Student: The target is a bacterial RelE/ParE family toxin from a type II toxin-antitoxin system.

Target sequence: MPLYTYVASYRGSTCAVQGSYSNYKGFAPQALAQIPDGALPGLTPAIRKDLAKAWGEWEQVPELSRVWRISFKVGDHEMIVYAVETRS

Starting nanobody, numbered sequentially along the chain: DVQLVESGGGLVQPGGSLRLSCAASGRSISTYFMGWFRQAPGKEREFIGAISPSGIVTYYALSEKGRFTISRDNSKNTLYLQMNSLRPEDTAVYYCAALEEGQFPLGDADYWGQGTLVTVSS

A model of the two together, with the target as the first chain:
């Protein structure tokens, strides 16, 4: 299975997690669960639960190969996640 | 079960705004992910966006760039879509949908509304 790197940004904080999944959509719930408590301040258990089920349309970033992006509006803030296929 | 009825569609000029409502009955929607979809004549149904049960998390299709806002009022068992800066290409039948398990956007909703027509024309 390919190795993916997920870079998540929320409320001015950023973290990265990695995992092997069948495709780039492996962020929820699996890669999301690897984000340490406190790595993204304000990412409460309730928000995590919602995000685990809130898959939408990933955009392949136009100028980049093997890079996808999704965004969520979380309260008054935006959460942005990039998925990078780091190794096939 | 859950019955969904959209309202608020109509004719609006380009650049105008419209607020759609989706009234739910039969059961509370407070535990459901709710979503908006649209279907233009001769095209496939298109995902617009979704909102989590609590209303805290929303997400939108890539084609929608900040012109549309989804909200919900669980005390009124109602979902909303605020549409601003409307364009002729937004002309479509707009549907709300409810999903208890799984993921939006594609075709997996447990319940669908019958739709409300939005026409954007000068």
């Amino acid at each position: 299975m390919p190795l993916y790197t997920y870079v998540a940004s929320y409320r001015g904080s950023t973290c990265a997690v990695q995992g092997s999944y069948s495709n780039y959509k492996g962020f929820a719930p699996q890669a999301l669960a690897q984000i340490p408590d406190g790595a993204l301040p304000g990412l409460t258990p309730a928000i995590r639960k919602d995000l685990a089920k809130a898959w939408g349309e990933w955009e392949q970033v136009p100028e980049l190969s093997r890079v996808w992006r999704i965004s969520f509006k979380v309260g008054d803030h935006e959460m942005i996640v990039y998925a990078v296929e780091t190794r096939s | 079960d859950v019955q969904l009825v959209e309202s608020g569609g109509g004719l609006v000029q380009p650049g105008g705004s419209l607020r759609l409502s989706c009234a739910a009955s039969g059961r509370s929607i407070s535990t459901y992910f709710m979503g908006w979809f649209r279907q233009a004549p001769g095209k496939e149904r298109e995902f617009i966006g979704a909102i989590s049960p609590s209303g805290i998390v929303t997400y939108y299709a890539l084609s929608e760039k900040g012109r549309f806002t989804i909200s919900r009022d669980n005390s009124k068992n109602t979902l909303y879509l605020q549409m601003n800066s409307l364009r002729p290409e937004d002309t479509a039948v707009y549907y709300c949908a409810a999903l208890e398990e799984g993921q939006f956007p594609l075709g997996d909703a447990d319940y669908w509304g019958q739709g409300t027509l939005v026409t954007v024309s000068s």

Tutor: Every structure and binding effect discussed here is computed rather than measured.

Student: With the starting nanobody as the reference, what does V57G do?

Tutor: The modelled interface deteriorates. V57, in the binder's CDR2, rests against target residues D50, L51 and V74, bridging a helix and a strand. The variant cannot be placed reliably on the target, but glycine probably leaves that space empty and loosens the loop.

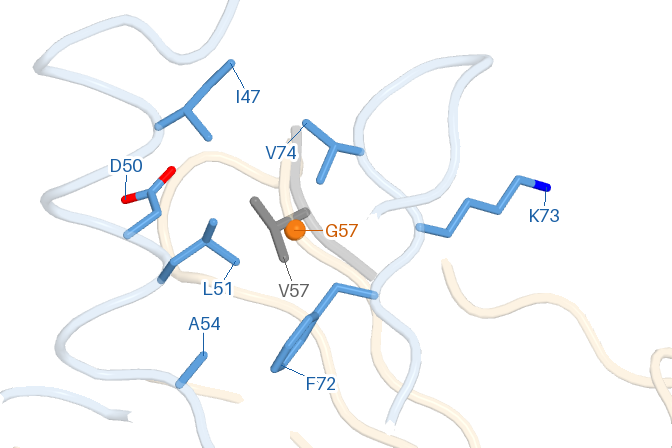
V57G near target D50, L51 and V74, with the old side chain gray, the new residue orange and the target's residues blue. In every panel, a dashed line is a polar contact in that particular model; the text goes by what most predictions agree on, which may be fewer bonds.

Student: What about I56Y together with Q103M?

Tutor: The pair is predicted to diminish binding. In the reference, CDR2's I56 touches target I47 and forms a backbone hydrogen bond with G75, while CDR3's Q103 lies against target W55. Tyrosine may be too bulky here, but the variant's pose is uncertain and either mutation could be responsible.

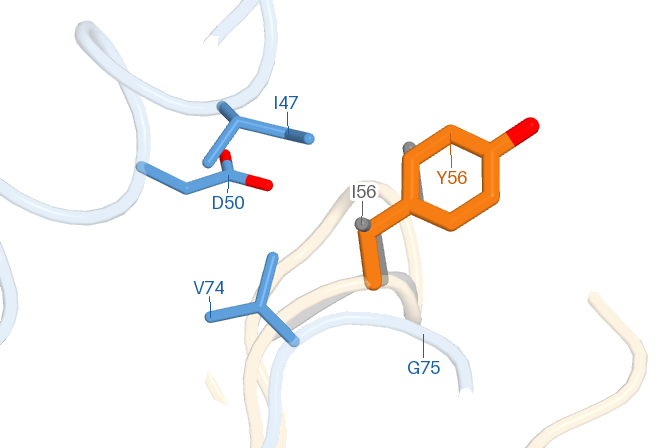
I56Y beside target I47, V74 and G75.

Student: How do V57N and F104H fare?

Tutor: The modelled interface deteriorates sharply, leaving no dependable pose. Asparagine puts a polar amide where valine meets the target's hydrophobic L51 and V74. Together with the glycine result, that suggests position 57 needs nonpolar bulk. CDR3's F104 only grazes target W55, though its replacement may also contribute.

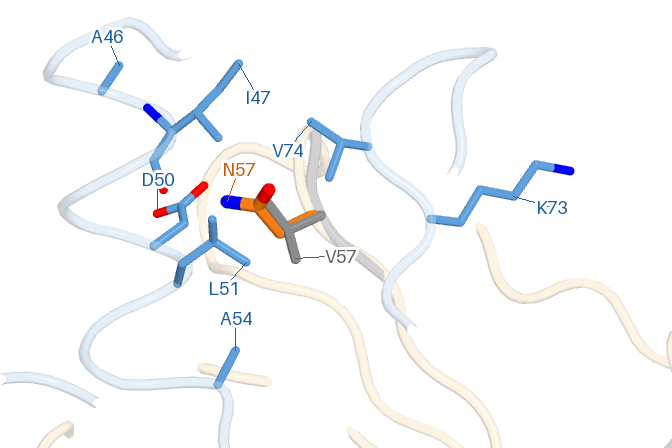
V57N laid onto the reference pose, among target I47, D50, L51 and V74.

Student: And S54I with I56T?

Tutor: This variant is predicted to diminish binding greatly. In CDR2, isoleucine removes the S54 hydroxyl that hydrogen-bonds to target D50, and threonine offers less nonpolar surface to target I47. Both losses are plausible causes, but there is no trustworthy pose to check them against.

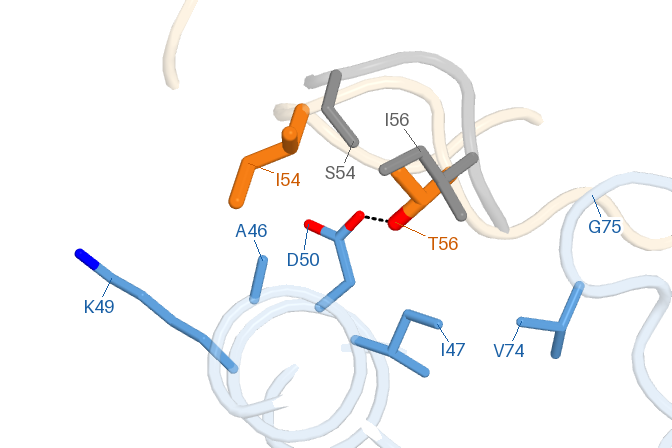
S54I and I56T near target A46, I47, D50 and G75.

Student: What happens with T58I?

Tutor: The modelled interface improves, and this variant becomes the reference. Position 58 in CDR2 keeps its backbone hydrogen bond with K73 on a target strand, and isoleucine adds packing against that lysine, whose long hydrocarbon stem suits a nonpolar neighbor. Binder Y59 also trades contact with target A54 for contact with I70 and a hydrogen bond to the E57 backbone.

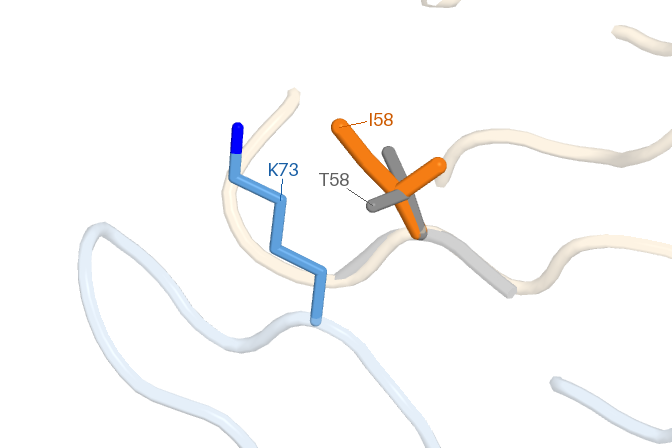
T58I beside target K73.

Student: What comes of adding F33V and I56N?

Tutor: They are predicted to boost binding, so both join the reference. In CDR1, F33 touches target D50, K53 and A54, whereas the smaller valine reaches only K53. Binder N56 gives up packing on target I47 and V74 but keeps the backbone bond to G75, and binder P53 gains contact with target K53. With so much packing lost, the contacts do not readily explain the gain, and neither mutation can be credited alone.

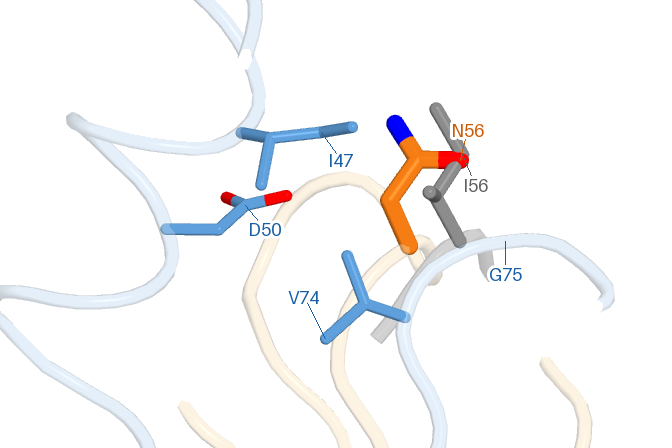
I56N near target I47, V74 and G75.

Student: How about V33Y with I58T?

Tutor: The modelled interface deteriorates badly, and the binder's placement becomes uncertain. Tyrosine returns a large ring to the position beside target K53, while threonine undoes the earlier favorable mutation beside target K73. Crowding at the helix is possible, but cannot be separated from the effect of the reversion.

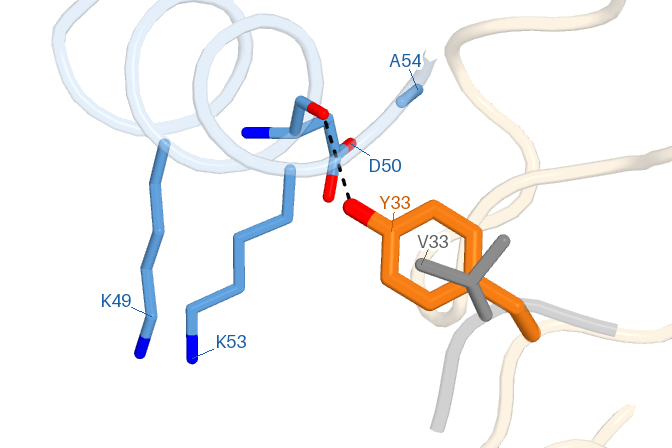
V33Y near target D50, K53 and A54.

Student: What do S52N and S54D do?

Tutor: They are predicted to diminish binding substantially. Both CDR2 serines hydrogen-bond to target D50 in the reference. No reliable pose emerges for the variant, but aspartate would bring a negative charge up to that carboxylate, and asparagine may not reproduce serine's bonding geometry.

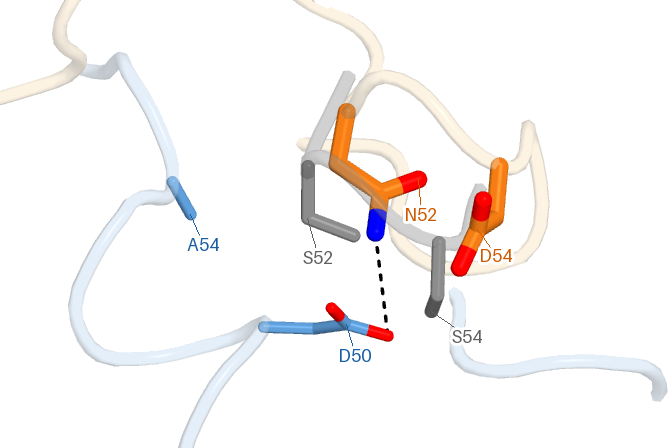
S52N and S54D beside target D50 and A54.

Student: And Y59I on its own?

Tutor: The modelled interface deteriorates. CDR2's Y59 lies against target G56, E57 and I70 and hydrogen-bonds to the E57 backbone. Isoleucine keeps G56 and I70 and reaches F72, but loses hold of E57, as does binder P105. This site seems to need tyrosine's reach and hydrogen bonding as well as hydrophobic surface.

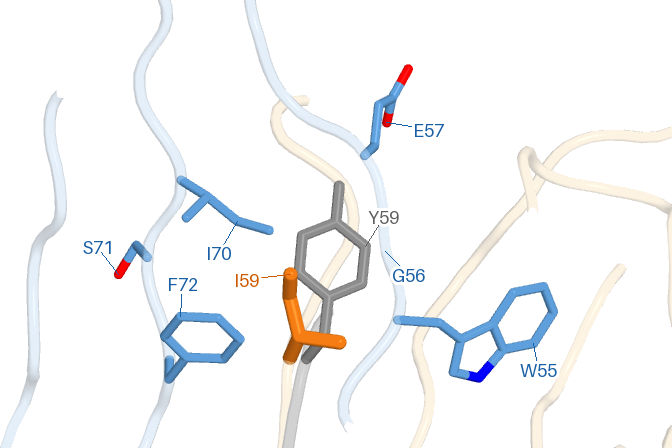
Y59I among target G56, E57, I70 and F72.

Student: What about I58T paired with E100S?

Tutor: That combination is predicted to diminish binding. Threonine preserves the backbone bond to target K73, but CDR3's position 100 loses its backbone hydrogen bond to target K53, and binder Q103 leaves target W55. Binder E101 gains a salt bridge to K53 and F104 meets target A54, apparently without making up the difference.

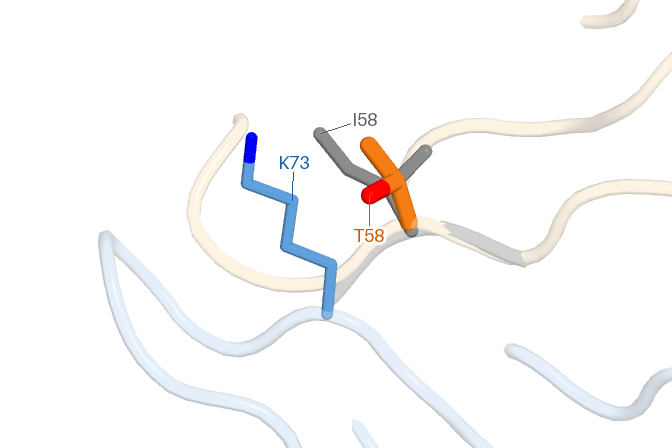
I58T beside target K73.

Student: How does the variant with S54Y and I58D fare?

Tutor: Its modelled interface deteriorates severely, with no convincing pose. Tyrosine puts a large ring where a small serine bonds to target D50, and aspartate replaces the nonpolar residue paired with target K73. Either could disturb the fit of CDR2.

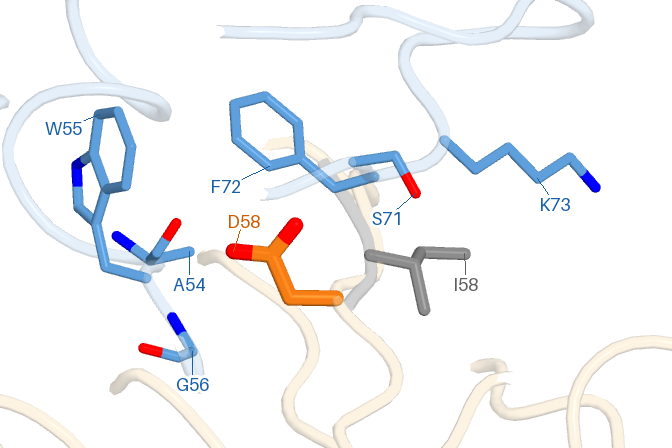
I58D laid onto the reference pose, near target S71, F72 and K73.

Student: What about S52F with S54T?

Tutor: The modelled interface improves, making this the new reference. F52 gives up serine's hydrogen bond to target D50 but spreads its ring across D50, K53, A54 and W55. T54 retains both side-chain and backbone bonds to D50, adds one to the target's A46 backbone, and nestles against A46, K49 and D50. The backbones of binder N56 and V57 now bond to D50 too, and V57 reaches target I47. The loop appears to cradle the carboxylate while covering more of the helix.

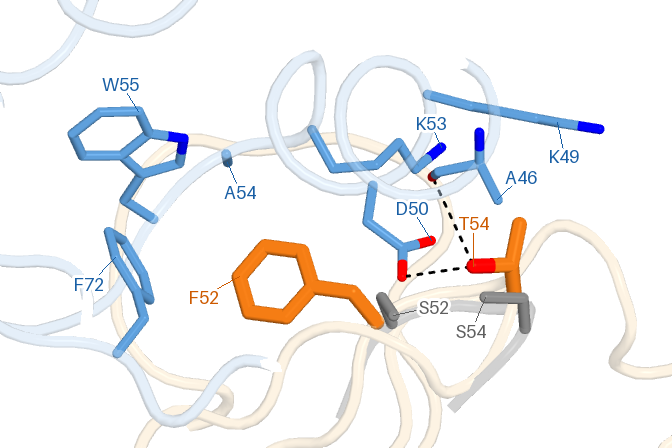
S52F and S54T among target A46, K49, D50, K53, A54 and W55.

Student: What does V33D do from there?

Tutor: The modelled interface is essentially unchanged, and the reference keeps valine. V33 only brushes target K53, whereas aspartate forms a salt bridge with it and a hydrogen bond to target W55. The cost of stripping water from the charged groups may cancel those gains.

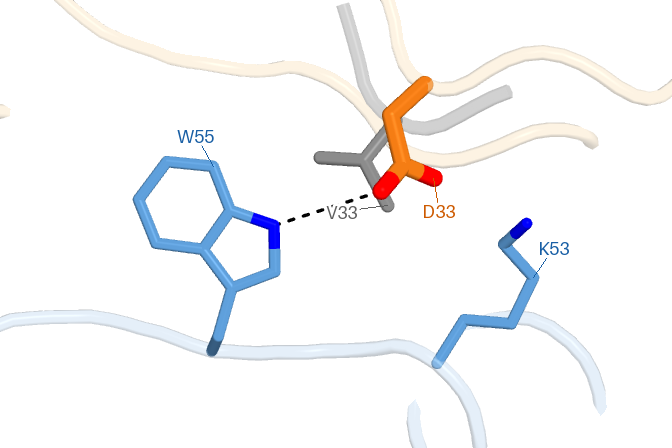
V33D beside target K53 and W55.

Student: And P53D with T54V?

Tutor: These CDR2 mutations are predicted to diminish binding. Proline rests on target D50 and K53; aspartate forms a salt bridge with K53 but also sits close to the negative D50. Valine keeps the packing on target A46 and K49 and the backbone bond to D50, yet lacks threonine's hydroxyl and its bonds to A46 and D50. Repulsion and lost hydrogen bonds could both matter.

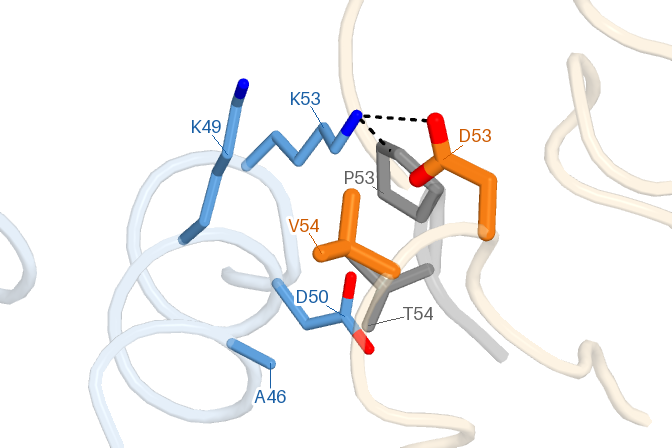
P53D and T54V near target A46, K49, D50 and K53.

Student: What happens with G55R and Y59K?

Tutor: The modelled interface deteriorates steeply, and no pose can be trusted. CDR2's G55 hardly contacts target D50, but glycine may help the loop turn around it. Lysine removes the ring that covers target G56, E57, I70 and F72, bringing a charge to a partly hydrophobic patch. Their separate effects are unknown.

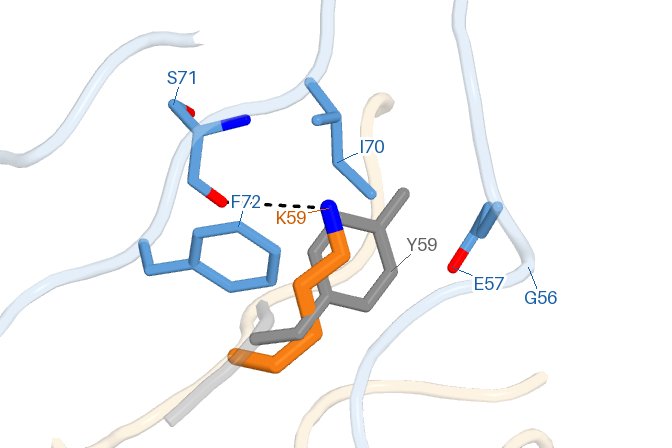
Y59K near target G56, E57, I70 and F72.

Student: How about I58D alone?

Tutor: It is predicted to diminish binding markedly. The backbone bond with target K73 survives, so the contacts do not explain the loss, and no salt bridge to that lysine appears. One possibility is that isoleucine and threonine, both branched near the backbone, favor the extended shape needed for strand pairing more than aspartate does.

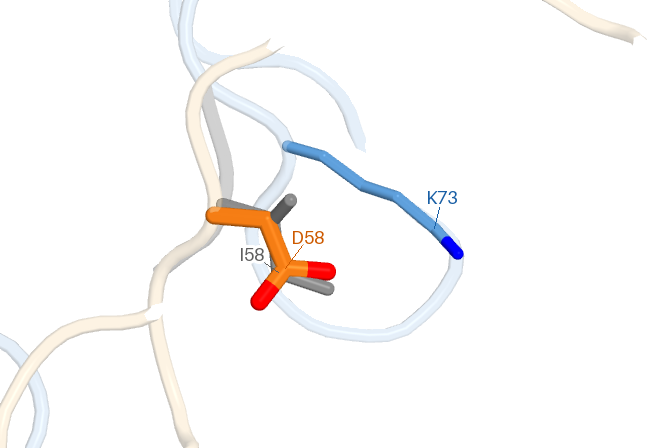
I58D beside target K73.

Student: What does F104V change?

Tutor: Predicted binding stays about level, so the reference retains F104. Valine sits against target W55, which phenylalanine only skims, but this CDR3 contact seems to count for little.

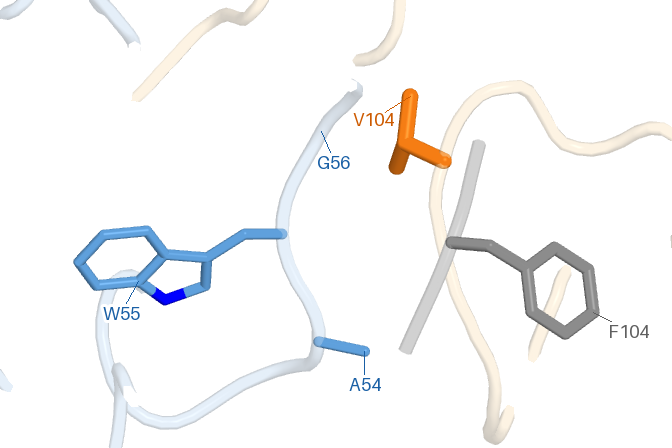
F104V near target A54, W55 and G56.

Student: And F52S?

Tutor: The modelled interface deteriorates greatly. Serine regains its hydrogen bond to target D50 and still touches W55, but loses K53 and A54. Binder T54 also loses its bond to target A46, its packing on K49 and its backbone bond to D50. This single reversion isolates the value of F52, which seems both to cover the target and to hold T54 in place.

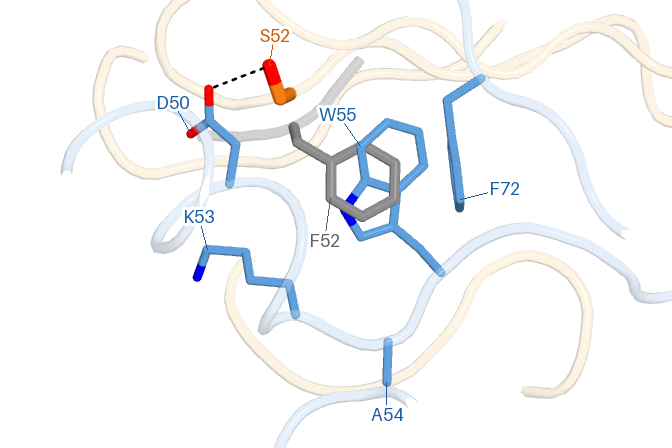
F52S among target D50, K53, A54 and W55.

Student: What about F52S combined with P53S?

Tutor: Together they are predicted to diminish binding sharply. The same losses appear at binder positions 52 and 54, and S53 scarcely reaches target D50, where proline lies against both D50 and K53. New contacts, including a backbone bond between binder F104 and target G56, do not compensate. Since F52S alone is so costly, proline's own contribution remains unclear.

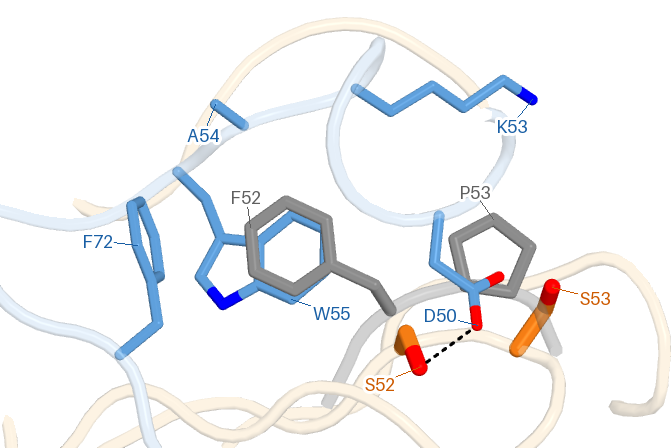
F52S and P53S near target D50, K53, A54 and W55.

Student: Which design comes out best overall?

Tutor: The reference carrying F33V, S52F, S54T, I56N and T58I. Its modelled interface is greatly improved over the start and is predicted with confidence.

Its sequence is: DVQLVESGGGLVQPGGSLRLSCAASGRSISTYVMGWFRQAPGKEREFIGAIFPTGNVIYYALSEKGRFTISRDNSKNTLYLQMNSLRPEDTAVYYCAALEEGQFPLGDADYWGQGTLVTVSS

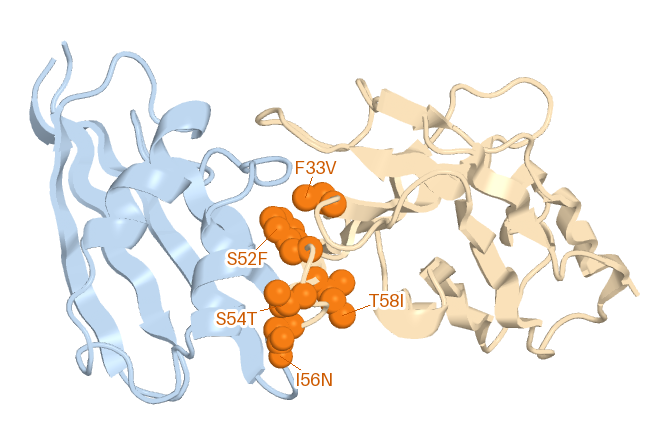
The final complex, with the target pale blue, the binder pale orange and side chains that differ from the start as orange spheres.

Student: So what does this target want from a binder?

Tutor: The predictions favor an interface carried by CDR2, spanning the target's helix around D50 and its strand around K73. On the helix side, they favor phenylalanine at binder position 52 and a small hydroxyl-bearing residue at 54, with the loop's backbone also bonding to D50. Toward the strand, they favor nonpolar valine at 57, isoleucine at 58 for the backbone pairing with K73, and tyrosine at 59 to cover target I70 and F72 while bonding to E57. Binder positions 33 and 104 show some tolerance, accepting aspartate and valine respectively.

The predictions argue against shrinking 52 or 57, placing aspartate at 58 or removing the ring at 59. Less certainly, because those mutations come in pairs, they also disfavor bulky residues at 54 and negative charges beside target D50. A new salt bridge to target K53 brings no predicted gain by itself, so close packing and hydrogen bonding through CDR2 take priority.